Minibinder variants against COX assembly mitochondrial protein

A phenylalanine at the end of a run of five nonpolar residues is the landmark of this site on the target, a vertebrate COX assembly mitochondrial protein. The surrounding surface is mostly helical and mixes hydrophobic side chains with basic ones. The binder has 92 residues. All structures and outcomes here are computed predictions, unverified by measurement.

Target sequence: MGTANAEEVHLRHVETDVLIPQKMREKAKERCAERVEAFSHCCREKGFFMVFKCREENSALKECLTLHYNDPAFFEECKQEYIREKLEFQRTGIPMKNRKQKLPTSM

Starting binder sequence: GGDEERFLAGYSPEKRYAARRIMQIIEEIQEEFAGDPAKLPEYEMLVVEAHELYMEKLSDKDILEVAKRLEKIPDLDETAAYLEKIMEKILQ

In silico complex, binder last:
Amino acid sequence: MGTANAEEVHLRHVETDVLIPQKMREKAKERCAERVEAFSHCCREKGFFMVFKCREENSALKECLTLHYNDPAFFEECKQEYIREKLEFQRTGIPMKNRKQKLPTSM
Amino acid sequence: GGDEERFLAGYSPEKRYAARRIMQIIEEIQEEFAGDPAKLPEYEMLVVEAHELYMEKLSDKDILEVAKRLEKIPDLDETAAYLEKIMEKILQ
Repeated sequence: MGTANAEEVHLRHVETDVLIPQKMREKAKERCAERVEAFSHCCREKGFFMVFKCREENSALKECLTLHYNDPAFFEECKQEYIREKLEFQRTGIPMKNRKQKLPTSM
Repeated sequence: GGDEERFLAGYSPEKRYAARRIMQIIEEIQEEFAGDPAKLPEYEMLVVEAHELYMEKLSDKDILEVAKRLEKIPDLDETAAYLEKIMEKILQ
């Protein structure tokens, strides 16, 4: 057993299958911020008619997000960032935000 | 005449019913997540994508079934999960 993986951080299935994809979604929105803003602006202007009138903005945002989701380098970047945050939690005892409830505004 | 009738012109009764249901869901999403700039576009994008897909790919009968199913789901997270499930089935 003391082989090639002795120095690597081992991830649980929930980390690989849920938490890292969640981080990817958050980071991809940052990378696609112009498209997020264009879509959000259209939705605010059109209200519930946005389902008909904001299709072009939706498609552009989806395309941008999909490029990032399908990029292995982006996945690896998000994975490494997640690992760094996990190790920081182990040092400080401050948990990552993974609750379903609203985040408390405790400062 | 108003904007609703313009966008529904040419729709079958089933498609008109489904379009009205989805607009109602969008209103609920916009009210629920008005102060959440991170979640609001996610839900809006999902609804637009799912609705476009099932309106294009499903028969009028199946579109009506989706709309009636959506009507019975009171929770927005469950609505999102159902819409994702429908898209997965169509795209397989």

The landmark is target Phe52, and the nonpolar run begins at Phe48. Each variant is built on and compared with the baseline, the best design up to that point.

Variant 1. Binder glycine 1 changes to isoleucine, and phenylalanine 7 to leucine. Gly1 has no stable target contact, while Phe7, in helix 1, lies against target Phe49, Phe52 and Lys53. If the binder takes on both substitutions, its engagement with the target is predicted to be enhanced. Leu7 keeps the same partners, and Ile1 finds none. Elsewhere, binder Ala38 loses its backbone hydrogen bond to target Lys29, and binder Glu42 stops resting against that lysine. These contacts do not explain the gain, and neither substitution is isolated. Both enter the baseline.

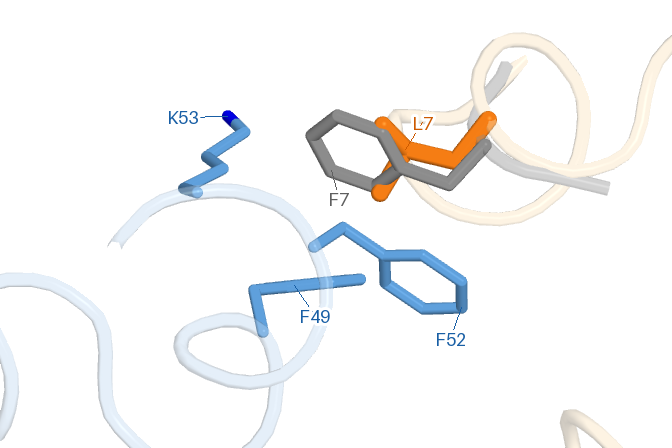
Binder phenylalanine 7 to leucine, with the old side chain in gray, the new one in orange, and target Phe49, Phe52 and Lys53 in blue. Each close-up shows one of several predicted models, with close polar atoms joined by dashes; some don't hold up in repeat predictions, and the text doesn't count them.

Variant 2. Binder isoleucine 26, which sits in helix 2 against target Phe48 and Met50, changes to methionine. The modelled interaction between the target and this variant suffers severely. No reliable bound arrangement emerges, so there are no new contacts to read. Methionine is also hydrophobic but reaches farther, and the space may be too shallow for it. The baseline stands.

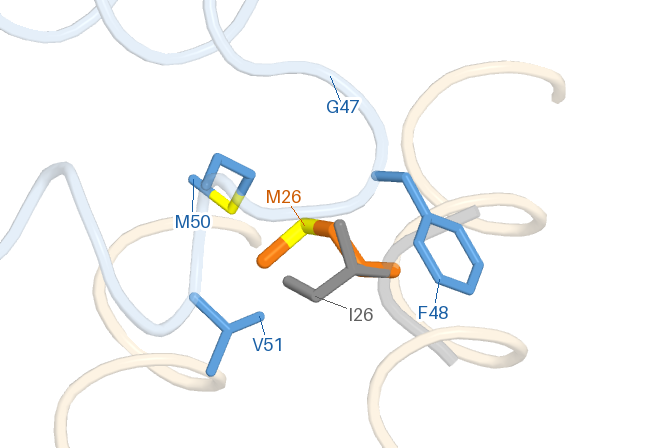
Binder isoleucine 26 to methionine, beside target Gly47, Phe48, Met50 and Val51.

Variant 3. Binder aspartate 3 changes to leucine, and methionine 45 to valine. Asp3 only grazes target Phe49 and Lys53, whereas Met45, in helix 3, nestles among target Phe39, Leu61, Lys62 and Leu65. If we introduce this pair, what we expect to see is much looser binding. The binder's placement becomes uncertain. A short, branched valine may fail to fill the hydrophobic patch that methionine reaches, although the change at position 3 could contribute. Neither is kept.

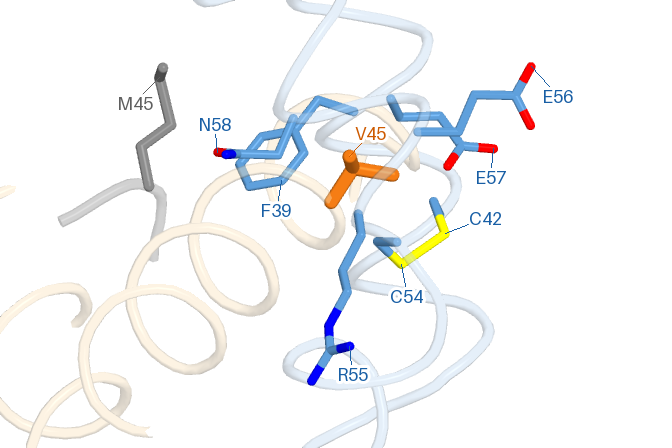
Binder methionine 45 to valine, overlaid on the baseline pose, with target residues including Phe39, Cys54, Arg55 and Asn58.

Variant 4. This entry covers binder glutamate 49 to glutamine. Glu49, in helix 3, hydrogen-bonds to target Asn58 and lies along target Lys62, with which it forms a salt bridge. Predicted verdict: greatly impaired binder. The complex has no dependable geometry. Glutamine retains roughly the size of glutamate and can still hydrogen-bond, so the missing negative charge opposite the lysine is the likely cause. Glu49 stays.

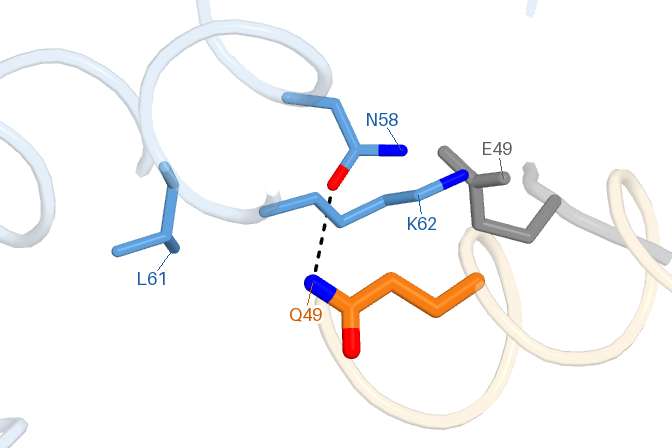
Binder glutamate 49 to glutamine, with target Asn58, Leu61 and Lys62.

Variant 5. In binder helix 2, isoleucine 22 changes to glutamine, and glutamine 30 to methionine. Ile22 touches target Val51, while Gln30 rests on target Gly47 and hydrogen-bonds to its backbone. If these substitutions are made, the binder is predicted to bind the target far worse. It cannot be positioned with confidence. One change puts a polar amide by a nonpolar side chain and the other removes a hydrogen-bonding group, so either or both may be responsible. The baseline is unchanged.

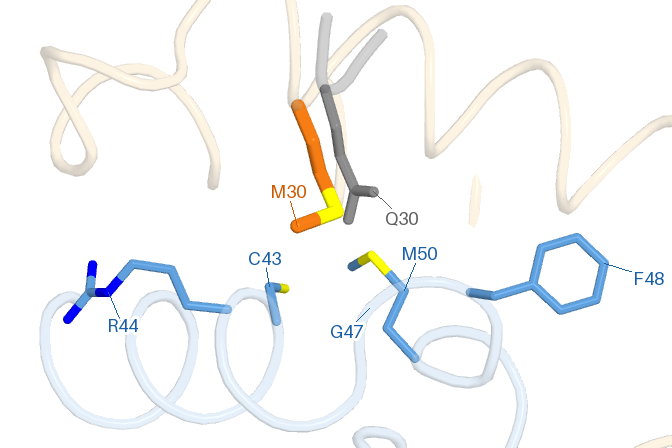
Binder glutamine 30 to methionine, near target Cys43, Arg44, Gly47, Phe48 and Met50.

Variant 6. Binder alanine 19, a helix 2 residue in light contact with target Phe52, changes to serine. If the binder takes on this substitution, its computed engagement with the target is badly impaired. No trustworthy complex results, and so faint a contact hardly explains so large a loss. Serine's hydroxyl may be poorly satisfied in nonpolar surroundings, or its lower helix propensity may unsettle the binder. Ala19 is retained.

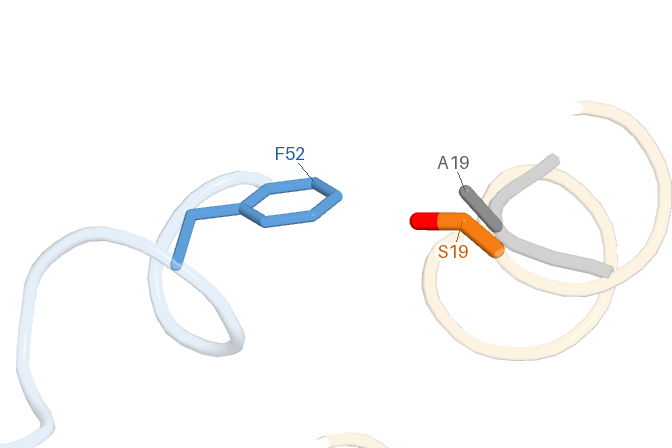
Binder alanine 19 to serine, overlaid on the baseline pose, next to target Phe52.

Variant 7. Binder leucine 7 returns to phenylalanine, and glutamate 44 changes to serine. Leu7 contacts target Phe49, Phe52 and Lys53, while Glu44, in helix 3, lies across target Phe39, Cys43 and Met50. The predicted interaction between the target and this variant suffers heavily. Its docking is unresolved. The starting binder forms an interface with Phe7, so suspicion leans toward serine being too short to replace glutamate's contacts, but the pair does not separate the effects. Both are dropped.

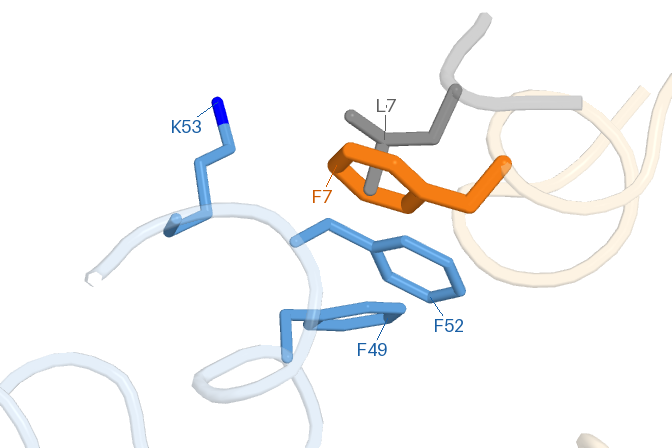
Binder leucine 7 to phenylalanine, with target Phe49, Phe52 and Lys53.

Variant 8. Binder methionine 45, seated among target Phe39, Leu61, Lys62 and Leu65, changes to arginine. If we introduce this substitution, what we see in the prediction is far looser binding. There is no credible bound structure to inspect. Arginine has ample length, but it would bring positive charge into a largely hydrophobic patch beside a lysine. Together with variant 3, this suggests a need for both reach and nonpolar character. Met45 remains.

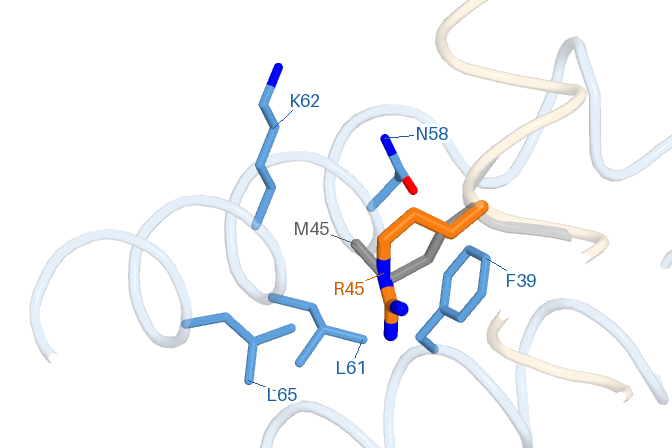
Binder methionine 45 to arginine, overlaid on the baseline pose, among target Phe39, Asn58, Leu61, Lys62 and Leu65.

Variant 9. This entry covers binder isoleucine 26 to glutamate with glutamate 52 to arginine. Ile26 meets target Phe48 and Met50, and Glu52, in helix 3, leans on target Arg55 in a salt bridge. Computed verdict: severely impaired binder. Its position on the target is undetermined. A carboxylate facing nonpolar residues and an arginine facing another arginine are both plausible penalties, and their shares are unknown. Neither goes forward.

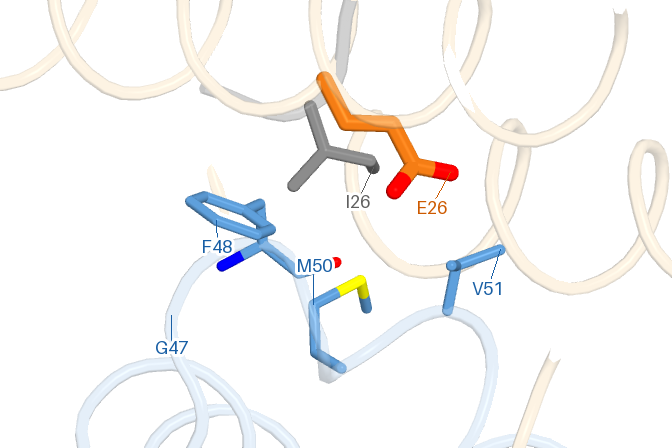
Binder isoleucine 26 to glutamate, overlaid on the baseline pose, beside target Gly47, Phe48, Met50 and Val51.

Variant 10. Binder glutamate 44, in contact with target Phe39, Cys43 and Met50, changes to leucine. If this substitution is made, the binder is expected to bind the target much worse. No convincing complex is obtained, even though nonpolar neighbours might seem to invite leucine. Taken with the serine of variant 7, this suggests that the position suits a long, flexible side chain whose methylene groups touch the target while its charged tip stays solvated. The baseline keeps Glu44.

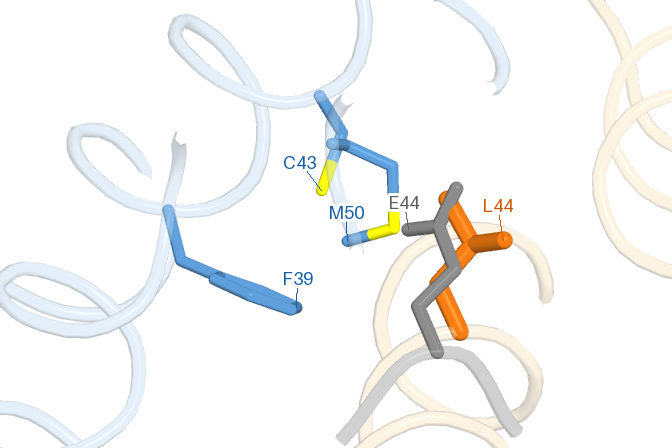
Binder glutamate 44 to leucine, with target Phe39, Cys43 and Met50.

Variant 11. Binder aspartate 3, which just brushes target Phe49 and Lys53 from helix 1, changes to glutamate. If the binder takes on this substitution, its modelled engagement with the target is enhanced. Glu3 settles against Phe49 and forms a salt bridge with Lys53, probably because the extra methylene carries the same charge farther. Binder Val48 gains contact with target Phe39 and Arg55, and binder His51 with target Phe52. Meanwhile, binder Ile22 leaves target Val51, and binder Gln30 releases target Gly47. Glu3 joins the baseline.

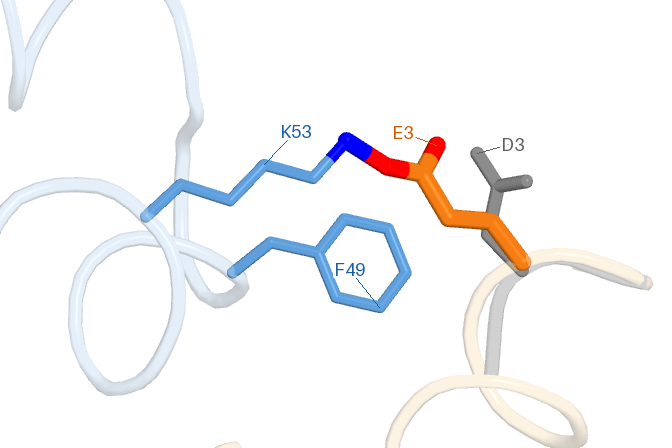
Binder aspartate 3 to glutamate, with target Phe49 and Lys53.

Variant 12. Binder histidine 51, which spans target Val51 and Phe52 from helix 3, changes to threonine. The predicted interaction between the target and this variant suffers. The threonine still meets target Val51 but no longer reaches Phe52. A short, branched side chain apparently cannot cover the surface that the imidazole ring does. His51 stays in the baseline.

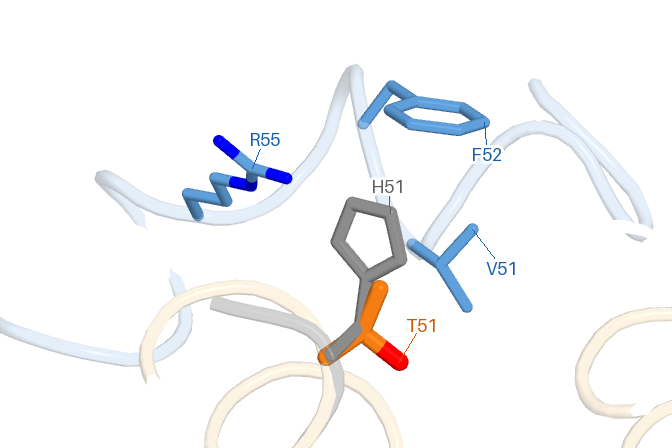
Binder histidine 51 to threonine, near target Val51, Phe52 and Arg55.

Variant 13. Binder isoleucine 26, still against target Phe48 and Met50, changes to alanine. If we introduce this substitution, what we expect to see is tighter binding. Ala26 keeps both partners with only a methyl group. Binder Gln30 touches target Gly47 again, binder Val47 replaces Val48 against target Val51, and binder Arg6 comes near the like-charged target Lys53. A small side chain may let the helix seat more comfortably, which also fits the losses in the variants carrying the longer methionine or glutamate here. Ala26 is carried forward.

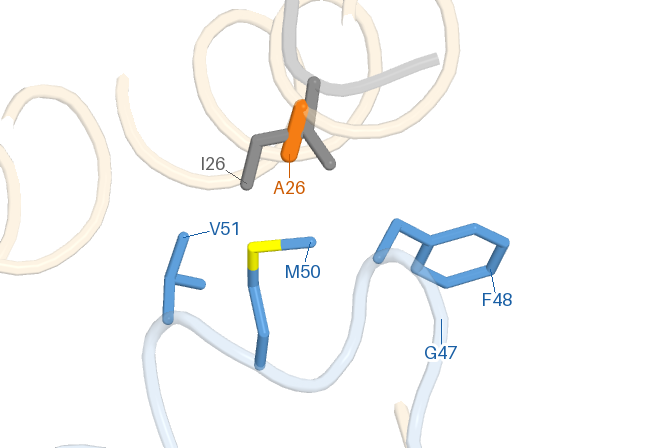
Binder isoleucine 26 to alanine, beside target Gly47, Phe48, Met50 and Val51.

Variant 14. Binder leucine 7 changes to glutamate, and proline 41 to leucine. Leu7 at this stage contacts target Phe49 and Phe52, while Pro41, in helix 3, skims target Phe39 and Ser40. Predicted verdict for this entry: improved binder. Glu7 gives up Phe49, keeps Phe52 and forms a salt bridge with target Lys53. Leu41 fits against target Lys29, Val36 and Phe39. Binder Met45 adds a backbone hydrogen bond to target Asn58, while binder Glu42 loses its salt bridge to target Lys29. The gain may come from the new charge pair, the broader hydrophobic contact or both. The baseline takes both substitutions.

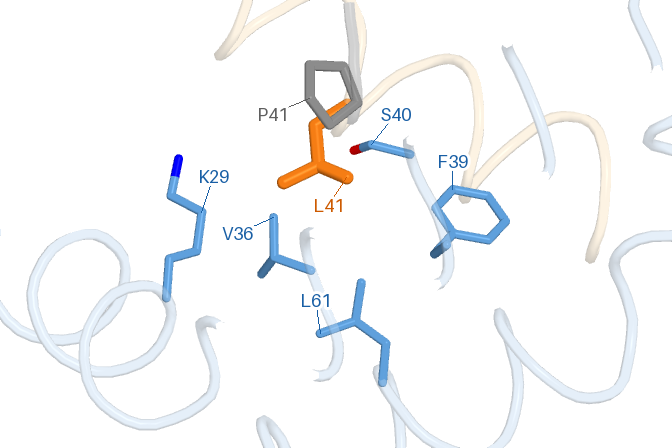
Binder proline 41 to leucine, among target Lys29, Val36, Phe39, Ser40 and Leu61.

Variant 15. Binder glutamate 44, lying across target Phe39, Cys43 and Met50, changes to lysine. If this substitution is made, the binder is predicted to bind the target worse. Lys44 keeps the same partners, but binder Ala26 loses target Phe48, and binder Gln30 loses both its contact with target Met50 and a hydrogen bond to the backbone of target Cys43. Lysine's long stem and charged tip may explain why the loss is milder than with leucine or the serine-containing pair, while the reversed charge may displace neighbouring helix 2. Glu44 is kept.

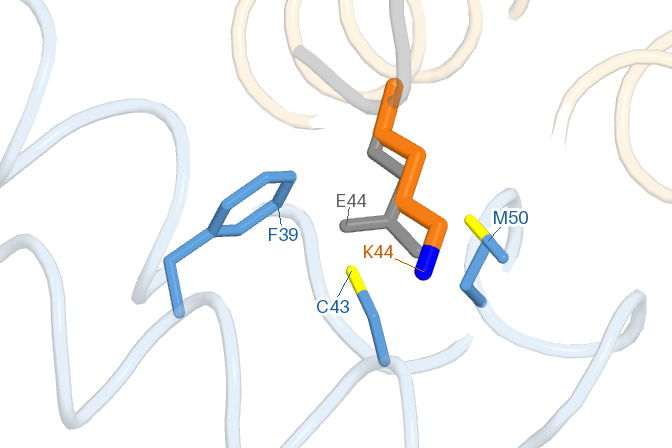
Binder glutamate 44 to lysine, with target Phe39, Cys43 and Met50.

Variant 16. Binder valine 47, which rests against target Val51 from helix 3, changes to tyrosine. If the binder takes on this substitution, its engagement with the target is expected to be impaired. Tyr47 makes only glancing contact with that valine. Binder Ala26 parts from target Phe48 and Met50, and binder His51 loses its hydrogen bond to the backbone of target Val51. New contacts, from binder Glu3 to target Lys53 and from binder Met23 and Val48 to target Val51, do not compensate. The bulky ring probably shifts the binder's seating. Val47 stays.

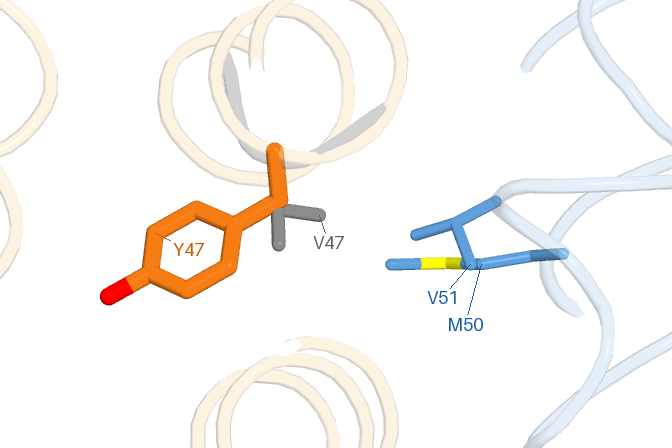
Binder valine 47 to tyrosine, next to target Met50 and Val51.

The best design overall is variant 14, which differs from the start by carrying Ile1, Glu3, Glu7, Ala26 and Leu41. It is predicted to be a far better binder than the starting design, and its interface is modelled with confidence.

Final binder sequence: IGEEERELAGYSPEKRYAARRIMQIAEEIQEEFAGDPAKLLEYEMLVVEAHELYMEKLSDKDILEVAKRLEKIPDLDETAAYLEKIMEKILQ

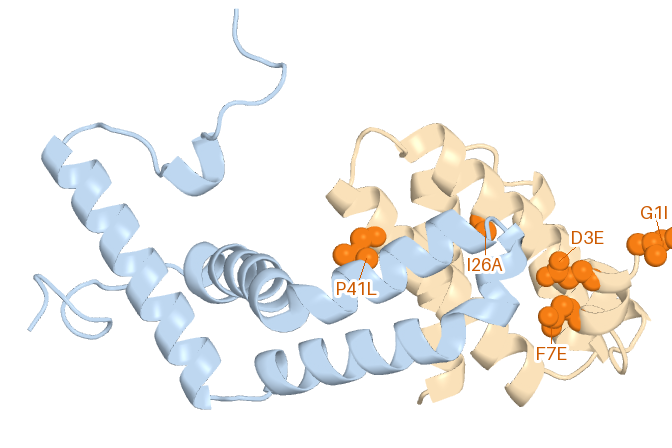
The whole final complex, with the target in pale blue, the binder in pale orange and the side chains that differ from the start as orange spheres.

For this target, the predictions favor a closely fitted nonpolar centre. Binder Met45 supplies a long, uncharged side chain for the patch around target Phe39, Leu61 and Leu65. Binder Leu41 extends that contact, although it is assessed only together with Glu7. Opposite target Phe48, Met50 and Val51, small nonpolar side chains are preferred, with alanine at binder position 26 and valine at 47. Near target Phe52, the predictions favor keeping binder Ala19 and the ring of His51. Binder Met23 and Val48 also make broad contact but are not varied.

Around this centre, the predictions favor glutamates that reach the target's lysines: binder Glu3, and possibly Glu7, for Lys53, and binder Glu49 for Lys62. Glutamate is also the best residue tried at binder position 44, despite its nonpolar neighbours. The binder substitutions to avoid, as computed, are those that neutralize position 49, put positive charge at 44 or 45, place leucine at 44, add a hydroxyl at 19, trade the ring at 51 for a short side chain, or crowd positions 26 and 47 with longer ones.